The target is an IPExxxVDY family protein from Bacteroidota, or possibly one domain of it. The site considered here spans several strands, their neighboring loops and a few helical residues, and mixes aromatic, aliphatic and charged side chains.

Target sequence: MEIIIDIVCQVYAGLKSKKTIDLVLKTFLPGYEKLNLNYTYPRHDKNYIFKTEDEMIGYFIENPALDQTFYWNKYHDNPDKIMVGANITEDDKLIISLTMDTTEEKRDMYFNQLKEILQSNIGVITYVDPADYENGEDFIVKYG

The starting design, a helical minibinder of 73 residues: MKAVLSILRQALKKAWDEGDEILFHIIKQNMSLLKKILKYAKTEEEFKEAIKDFSEEEQKALIKLYKIAKELQ

The predicted pose of the binder on its target:
């Protein structure tokens, strides 16, 4: 059994969606640590503090052409060091990532599970460095 | 030359592994902004100016990010 460090699984998730992000978090990172509302603000008002994580993510879902990435982690009960990433792209798409330190067998299990819940066959596995793309359409062109 | 996004992700992982909670939270929630700052700030002085709107505590953590970014370039 060999642990591979810093595996990056990325899958195209279609149109940006709060529901999709919630499903991924529930599936791969139950009990995830909530984002800190003080570290992100809306583009037009740097002094506004979002009241909830749902409001913060919702801002980037509801407003077009905003490029934003969030990462979630869990400090306890996370032996594979799963980190969930959601990249909301400028063309209003969603790329989901799972990063992990685990075995090749579990890597394939997580990657296949991610593709299944996203209903997407467009994905890529890299190591250390994430896959290169400019937006959702570019991700499809390069890795589809 | 490493892409800025790769640098930010490696810094995020390093912060997690070292238990640097402030740096970890700032990076994980500001990837797009920090990507722009690191792409366009040519000097440490420009970087410091670009992060002025962050709190003093956050600015200290982001200086660590700048140093990590220079080491990886």
């Amino acid at each position: 059994m060999e642990i591979i460090i810093d595996i990056v699984c990325q899958v195209y998730a279609g149109l940006k969606s709060k529901k999709t992000i919630d499903l991924v978090l529930k599936t791969f990172l139950p009990g995830y640590e909530k984002l800190n509302l003080n570290y992100t603000y809306p583009r037009h008002d740097k002094n506004y503090i979002f009241k909830t994580e749902d409001e913060m993510i919702g801002y980037f879902i509801e407003n077009p052409a905003l490029d934003q990435t969030f990462y979630w982690n869990k400090y306890h009960d996370n032996p594979d060091k799963i980190m969930v990433g959601a990249n909301i792209t400028e063309d209003d798409k969603l790329i989901i990532s799972l990063t992990m330190d685990t075995t090749e067998e579990k890597r394939d299990m997580y990657f296949n599970q991610l593709k299944e819940i996203l209903q997407s066959n467009i994905g890529v596995i890299t190591y250390v460095d994430p896959a290169d793309y400019e937006n959702g359409e570019d991700f499809i062109v390069k890795y589809g | 030359m490493k892409a800025v996004l790769s640098i930010l992700r490696q810094a995020l992982k390093k912060a997690w592994d070292e238990g640097d909670e402030i740096l970890f939270h700032i990076i994980k929630q500001n990837m797009s902004l920090l990507k722009k700052i690191l792409k366009y700030a040519k000097t440490e002085e420009e970087f410091k100016e670009a992060i002025k709107d962050f709190s003093e505590e956050e600015q200290k953590a982001l200086i660590k990010l700048y140093k990590i970014a220079k080491e990886l370039q």

All structures and outcomes described here are computed, and no affinity measurement backs them. Each mutant is made from, and compared with, the incumbent, the best design so far. The first incumbent is the starting design, which cannot be placed on the target with confidence.

## Mutant 1: K13I

Isoleucine replaces binder Lys13, a helix 1 residue with no assignable partners. Predicted affinity is lower, and the mutation is dropped. Neither design docks reliably, so contacts cannot explain the difference.

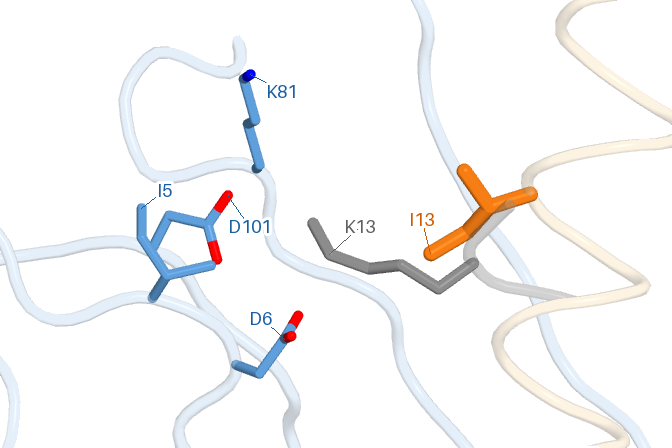
K13I, with the old side chain gray, the new one orange, and target Ile5, Asp6, Lys81 and Asp101 blue. Throughout, dashed lines are the polar contacts of just the one model drawn; a bond that most other predictions lack is treated as absent in the text.

## Mutant 2: S32N

In binder helix 2, Ser32, whose partners are likewise unknown, becomes asparagine. Predicted affinity is essentially unchanged. The placement remains uncertain, and the starting design stays.

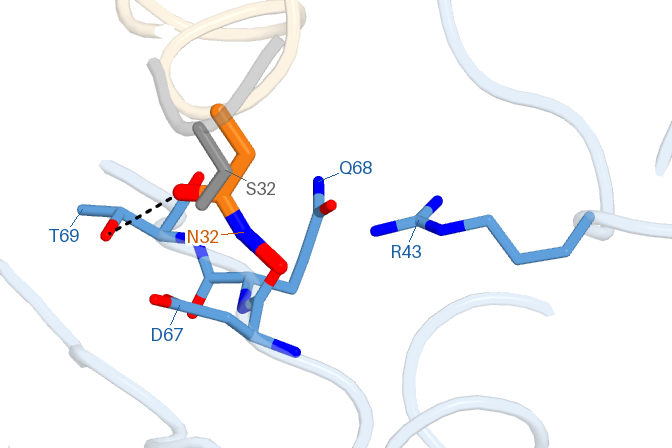
S32N beside target Asp67, Gln68 and Thr69.

## Mutant 3: K13R and M31F

Binder Lys13 becomes arginine and Met31, in helix 2, phenylalanine; neither has defined contacts beforehand. The pair is predicted to strengthen binding and is carried forward.

A credible complex now appears. Arg13 forms salt bridges with target Asp6 and Asp101, despite the nearby positive charge of target Lys81, while Phe31 rests on target Thr69 and Tyr71. A guanidinium group suits paired carboxylates and a ring suits a tyrosine surface, so either mutation could be responsible.

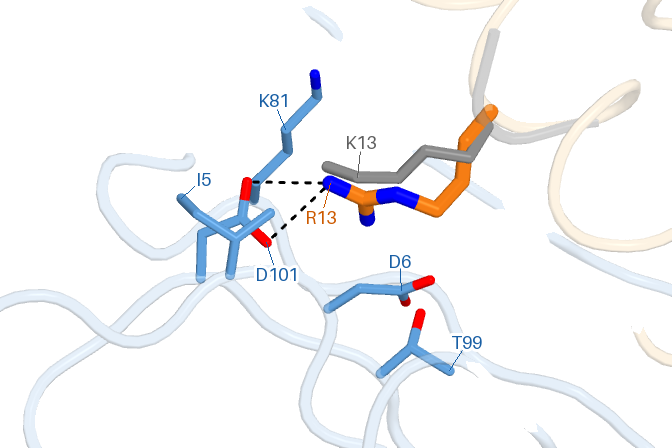
K13R among target Asp6, Lys81 and Asp101.

## Mutant 4: L12Y and R13L

Binder Leu12, which lies against target Tyr71 and Met83, becomes tyrosine, and the salt-bridging Arg13 becomes leucine. This is expected to reduce affinity, so the incumbent stands. The complex is no longer well defined; lost charge pairing, crowding by tyrosine or both may be at fault.

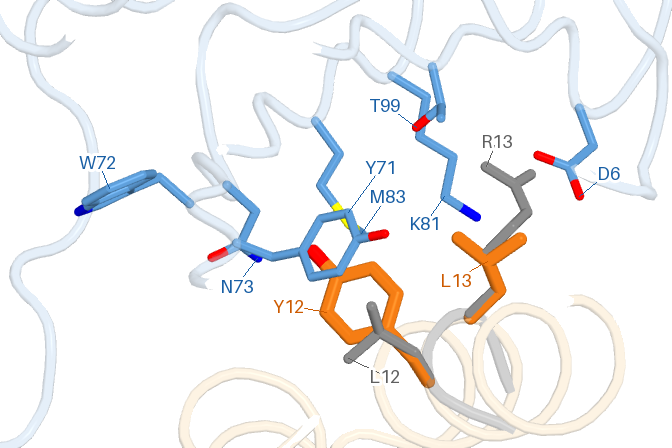
L12Y and R13L, overlaid on the earlier pose, with target Asp6, Tyr71 and Met83.

## Mutant 5: W16Y and Q29F

Binder Trp16, in helix 1, touches target Asn73, Tyr75, Lys81 and Met83. Binder Gln29, in helix 2, touches target Leu35, Asn36 and Tyr39 and hydrogen-bonds with Asn36, Thr40 and Gln68. With tyrosine and phenylalanine in their respective places, predicted affinity is much lower, and neither is kept. No reliable pose survives. Tyrosine may cover too little surface, or phenylalanine may not fit.

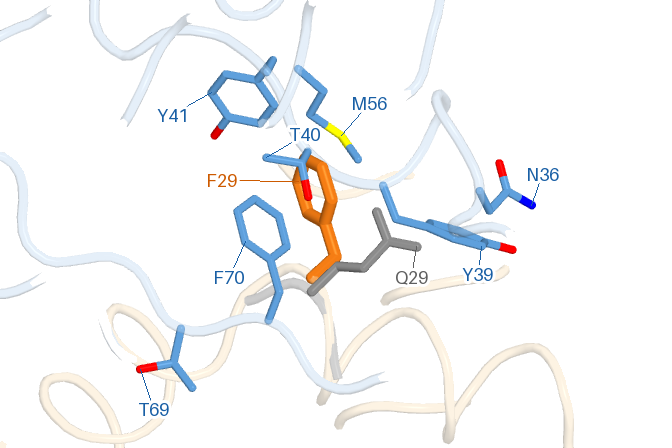
Q29F, overlaid on the earlier pose, with target Tyr39, Thr40, Met56 and Phe70.

## Mutant 6: W16D and N30F

Aspartate replaces the same Trp16, and phenylalanine replaces binder Asn30, which hydrogen-bonds to the backbone of target Tyr39. Binding is predicted to weaken sharply, and the mutant is discarded. Its placement becomes uncertain, plausibly because a broad packing surface and a hydrogen bond disappear together.

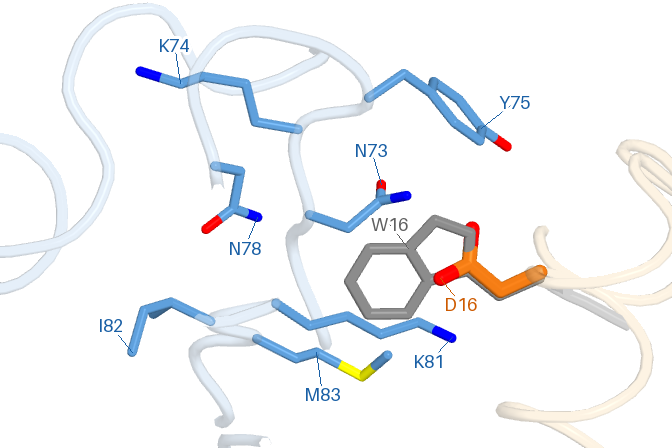
W16D, overlaid on the earlier pose, with target Asn73, Tyr75, Lys81 and Met83.

## Mutant 7: H25Q

Binder His25, lying on target Asn36 and Tyr39 from helix 2, becomes glutamine. Predicted affinity is higher, making this the incumbent. Gln25 retains only the Tyr39 contact, but binder Glu21 and Lys28 gain hydrogen bonds to target Tyr75 and Asn73, respectively. A more flexible side chain may let the helix settle better.

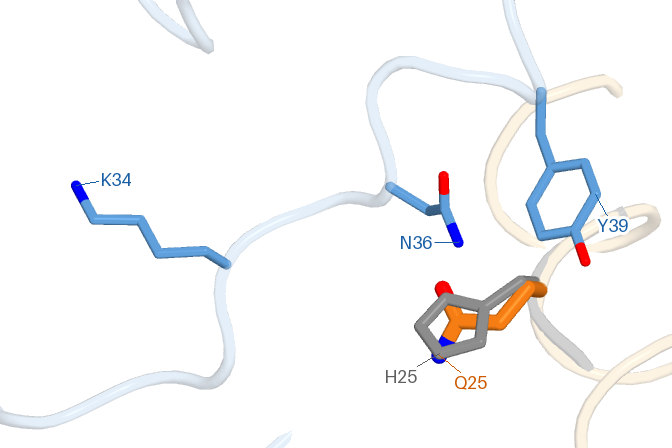
H25Q beside target Asn36 and Tyr39.

## Mutant 8: W16K and N30Y

Binder Trp16, now against target Asn73, Lys81 and Met83, becomes lysine, while the backbone-binding Asn30 becomes tyrosine. These mutations are expected to reduce affinity greatly and are rejected. Docking is again unreliable. Lysine could repel target Lys81, and tyrosine probably cannot reproduce asparagine's hydrogen bond, but the effects are not separated.

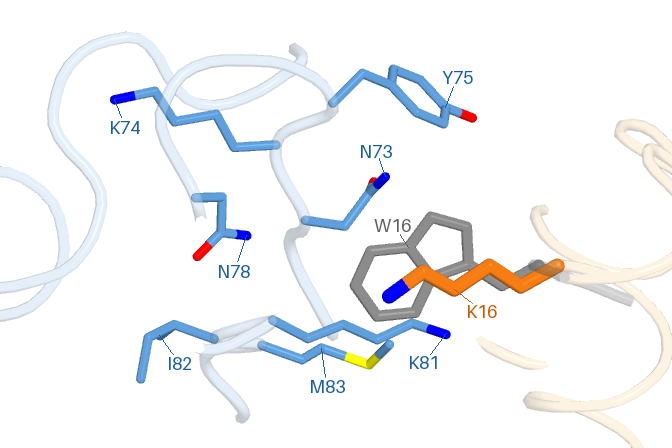
W16K, overlaid on the earlier pose, with target Asn73, Lys81 and Met83.

## Mutant 9: Q29I

Isoleucine replaces binder Gln29, removing an amide that hydrogen-bonds to target Thr40 and the Asn36 backbone. Predicted affinity is much higher, and the mutation is adopted.

Ile29 nestles among target Leu35, Leu37, Tyr39, Thr40, Met56 and Phe70. Binder Ile22 also reaches target Tyr39, and binder Arg9 and Asn30 gain hydrogen bonds to the target backbone at Val128 and Tyr41. This largely nonpolar pocket apparently prefers a compact hydrocarbon to an amide that is costly to strip of water. Phenylalanine in mutant 5 may have been the wrong shape, although W16Y clouds that comparison.

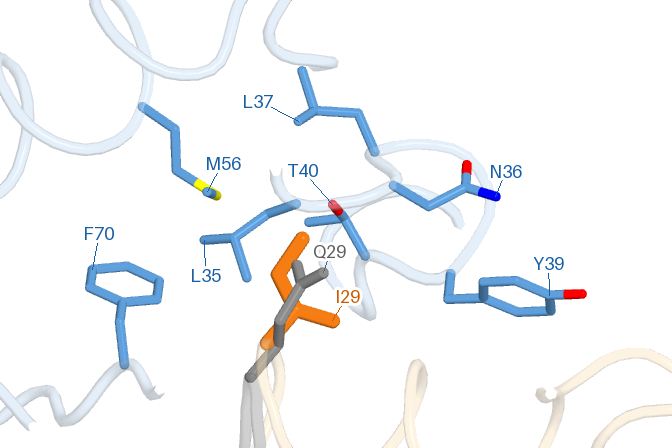
Q29I among target Leu35, Leu37, Tyr39, Met56 and Phe70.

## Mutant 10: L5K and S32N

Binder Leu5, touching target Pro130 from helix 1, becomes lysine. Binder Ser32, which meets target Gln68 and the Thr69 backbone, becomes asparagine. The combination is expected to enhance affinity, and both are retained.

Lys5 keeps the proline contact and adds a hydrogen bond to the backbone of target Ala131. Asn32 hydrogen-bonds to target Asp67 and Thr69. Either gain could matter: S32N alone made little difference, but in a design lacking a defined interface.

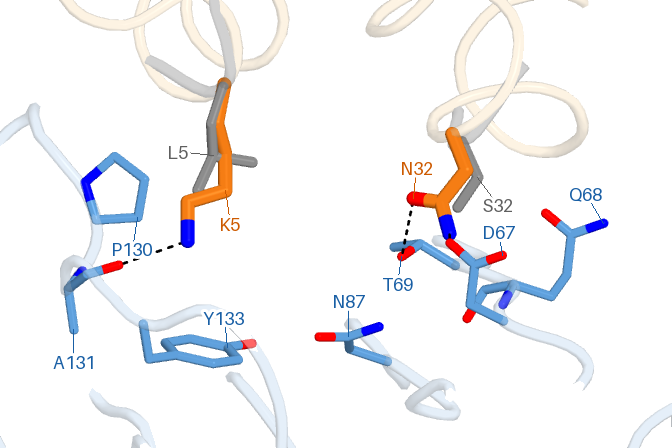
L5K and S32N with target Asp67, Thr69, Pro130 and Ala131.

## Mutant 11: F24E

Glutamate replaces binder Phe24, which covers target Asn73 and Met83 from helix 2. Predicted affinity falls steeply, so phenylalanine stays. Glu24 hydrogen-bonds to target Asn73 and Tyr75, but abandons Met83 and approaches target Glu33. Lost nonpolar packing and charge repulsion probably outweigh the new bonds.

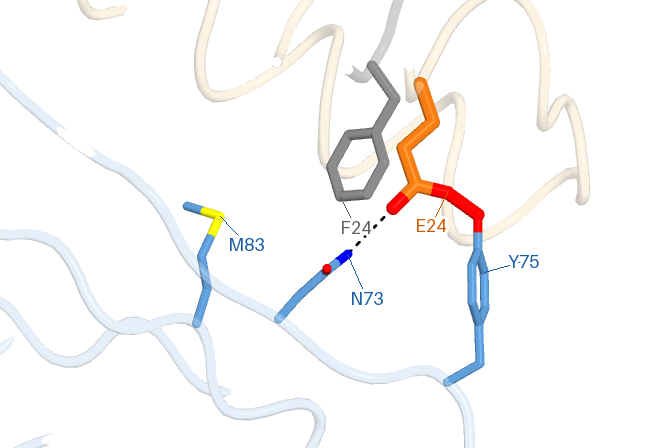
F24E beside target Asn73, Tyr75 and Met83.

## Mutant 12: Q25H and F31M

Two binder residues revert: Gln25, on target Tyr39, and Phe31, on target Thr69 and Tyr71. The reversal is predicted to weaken binding and is not kept. Those contacts persist, and His25 regains target Asn36, so the partners alone do not explain the loss. The result agrees with mutant 7 without isolating position 31.

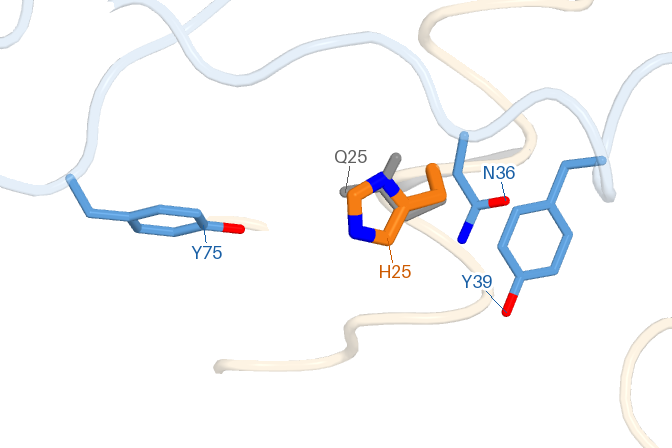
Q25H with target Asn36, Tyr39 and Tyr75.

## Mutant 13: F31I

Binder Phe31, still against target Thr69 and Tyr71, becomes isoleucine. Predicted affinity is far lower, and the incumbent holds. Ile31 touches the same residues, while binder Ile22 loses target Tyr39 and binder Asn32 shifts its hydrogen bonding toward the target backbone. A flat ring likely fits this strand surface better than an aliphatic chain.

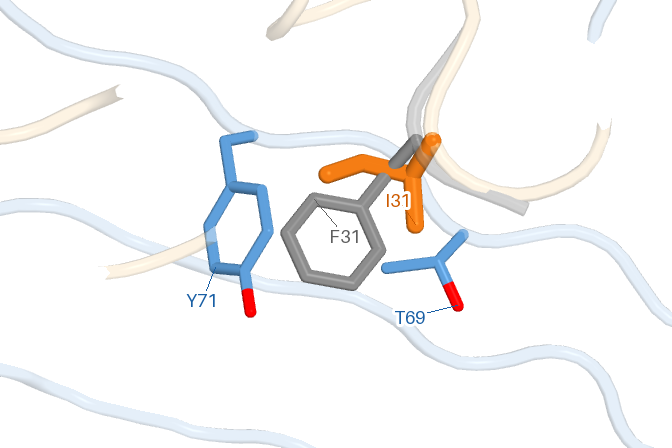
F31I against target Thr69 and Tyr71.

## Mutant 14: N32T

Threonine replaces binder Asn32, the hydrogen-bond partner of target Asp67 and Thr69. Little change in affinity is predicted, and asparagine remains. Thr32 bonds instead to target Gln68 and the Thr69 backbone, suggesting that this polar patch accepts alternative arrangements.

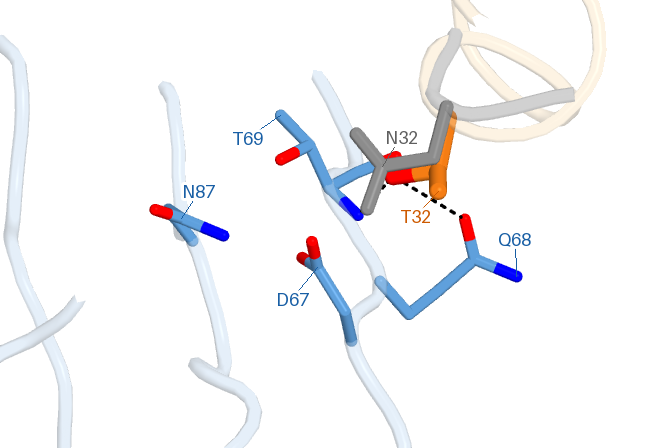
N32T beside target Asp67, Gln68 and Thr69.

## Mutant 15: Q10M and R13N

In binder helix 1, Gln10, which touches target Val128, becomes methionine, and Arg13, paired with target Asp6 and Asp101, becomes asparagine. The pair is expected to reduce affinity markedly and is set aside. No dependable complex emerges. Short, neutral asparagine cannot form the salt bridges, a plausible cause, though Met10 may contribute.

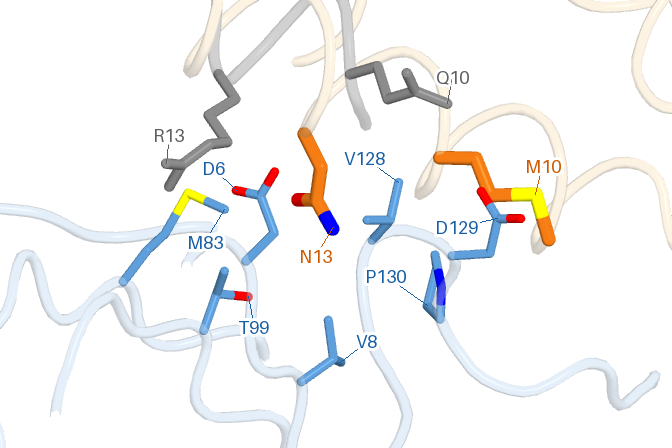
Q10M and R13N with target Asp6, Val128 and Asp129.

## Mutant 16: N30F

Binder Asn30, now hydrogen-bonded to the target backbone at Tyr39 and Tyr41, alone becomes phenylalanine. This is predicted to weaken binding severely, so asparagine is retained. Phe30 finds no lasting partner, and the backbone hydrogen bond between binder Lys28 and target Tyr71 disappears, along with some nearby packing. The small amide probably helps hold helix 2 in register.

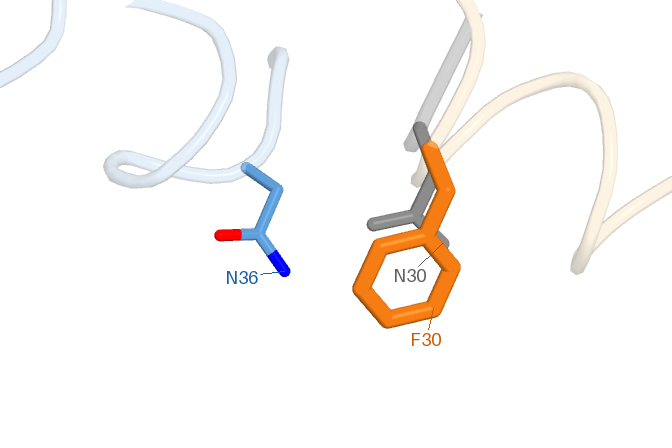
N30F near target Asn36, with the old binder overlaid on the new pose.

## Mutant 17: E21G and A50L

Binder Glu21, hydrogen-bonded to target Tyr75 from helix 2, becomes glycine; Ala50, in helix 3 and without a steady target contact, becomes leucine. Predicted affinity is about the same, and neither is adopted. The hydrogen bond vanishes and Leu50 only grazes target Tyr41. Both positions may be peripheral, unless their effects cancel.

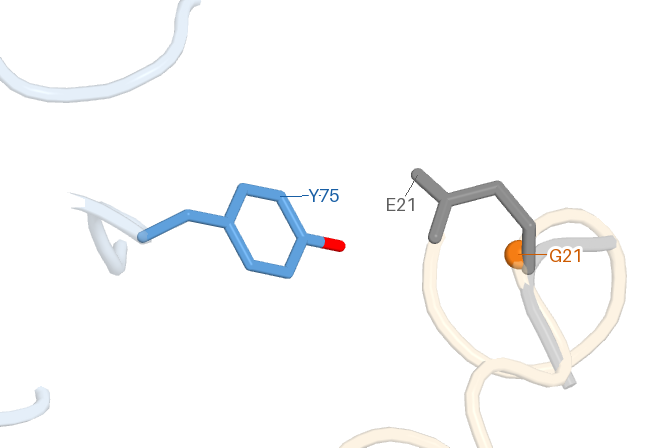
E21G beside target Tyr75.

## The resulting design

The best design is mutant 10, carrying L5K, K13R, H25Q, Q29I, M31F and S32N. Its interface is confidently modelled, and its predicted affinity is much higher than the starting design's.

Final sequence: MKAVKSILRQALRKAWDEGDEILFQIIKINFNLLKKILKYAKTEEEFKEAIKDFSEEEQKALIKLYKIAKELQ

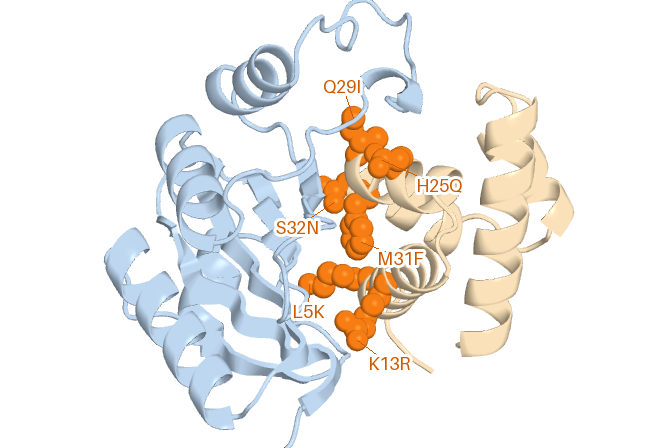
The final complex, with the target pale blue, the binder pale orange and side chains that differ from the start as orange spheres.

## What the target wants

The predictions favor an interface carried by binder helices 1 and 2. Single mutations give the clearest guidance: compact, nonpolar Ile29 for the pocket around target Met56 and Phe70, aromatic Phe24 and Phe31 against target Met83 and Tyr71, a small amide at position 30 for the target backbone, and glutamine over histidine at 25.

Paired mutations support, less directly, a broad ring at binder position 16 and arginine at 13 for target Asp6 and Asp101. Lysine at 5 may add a useful hydrogen bond, while 32 accepts asparagine or threonine.

The predictions disfavor an acid at binder position 24, a bulky ring at 30 and isoleucine at 31, as well as every tested mutant lacking Trp16 or a positive charge at 13. At the nonpolar patches, they favor well-fitted packing over extra hydrogen bonds.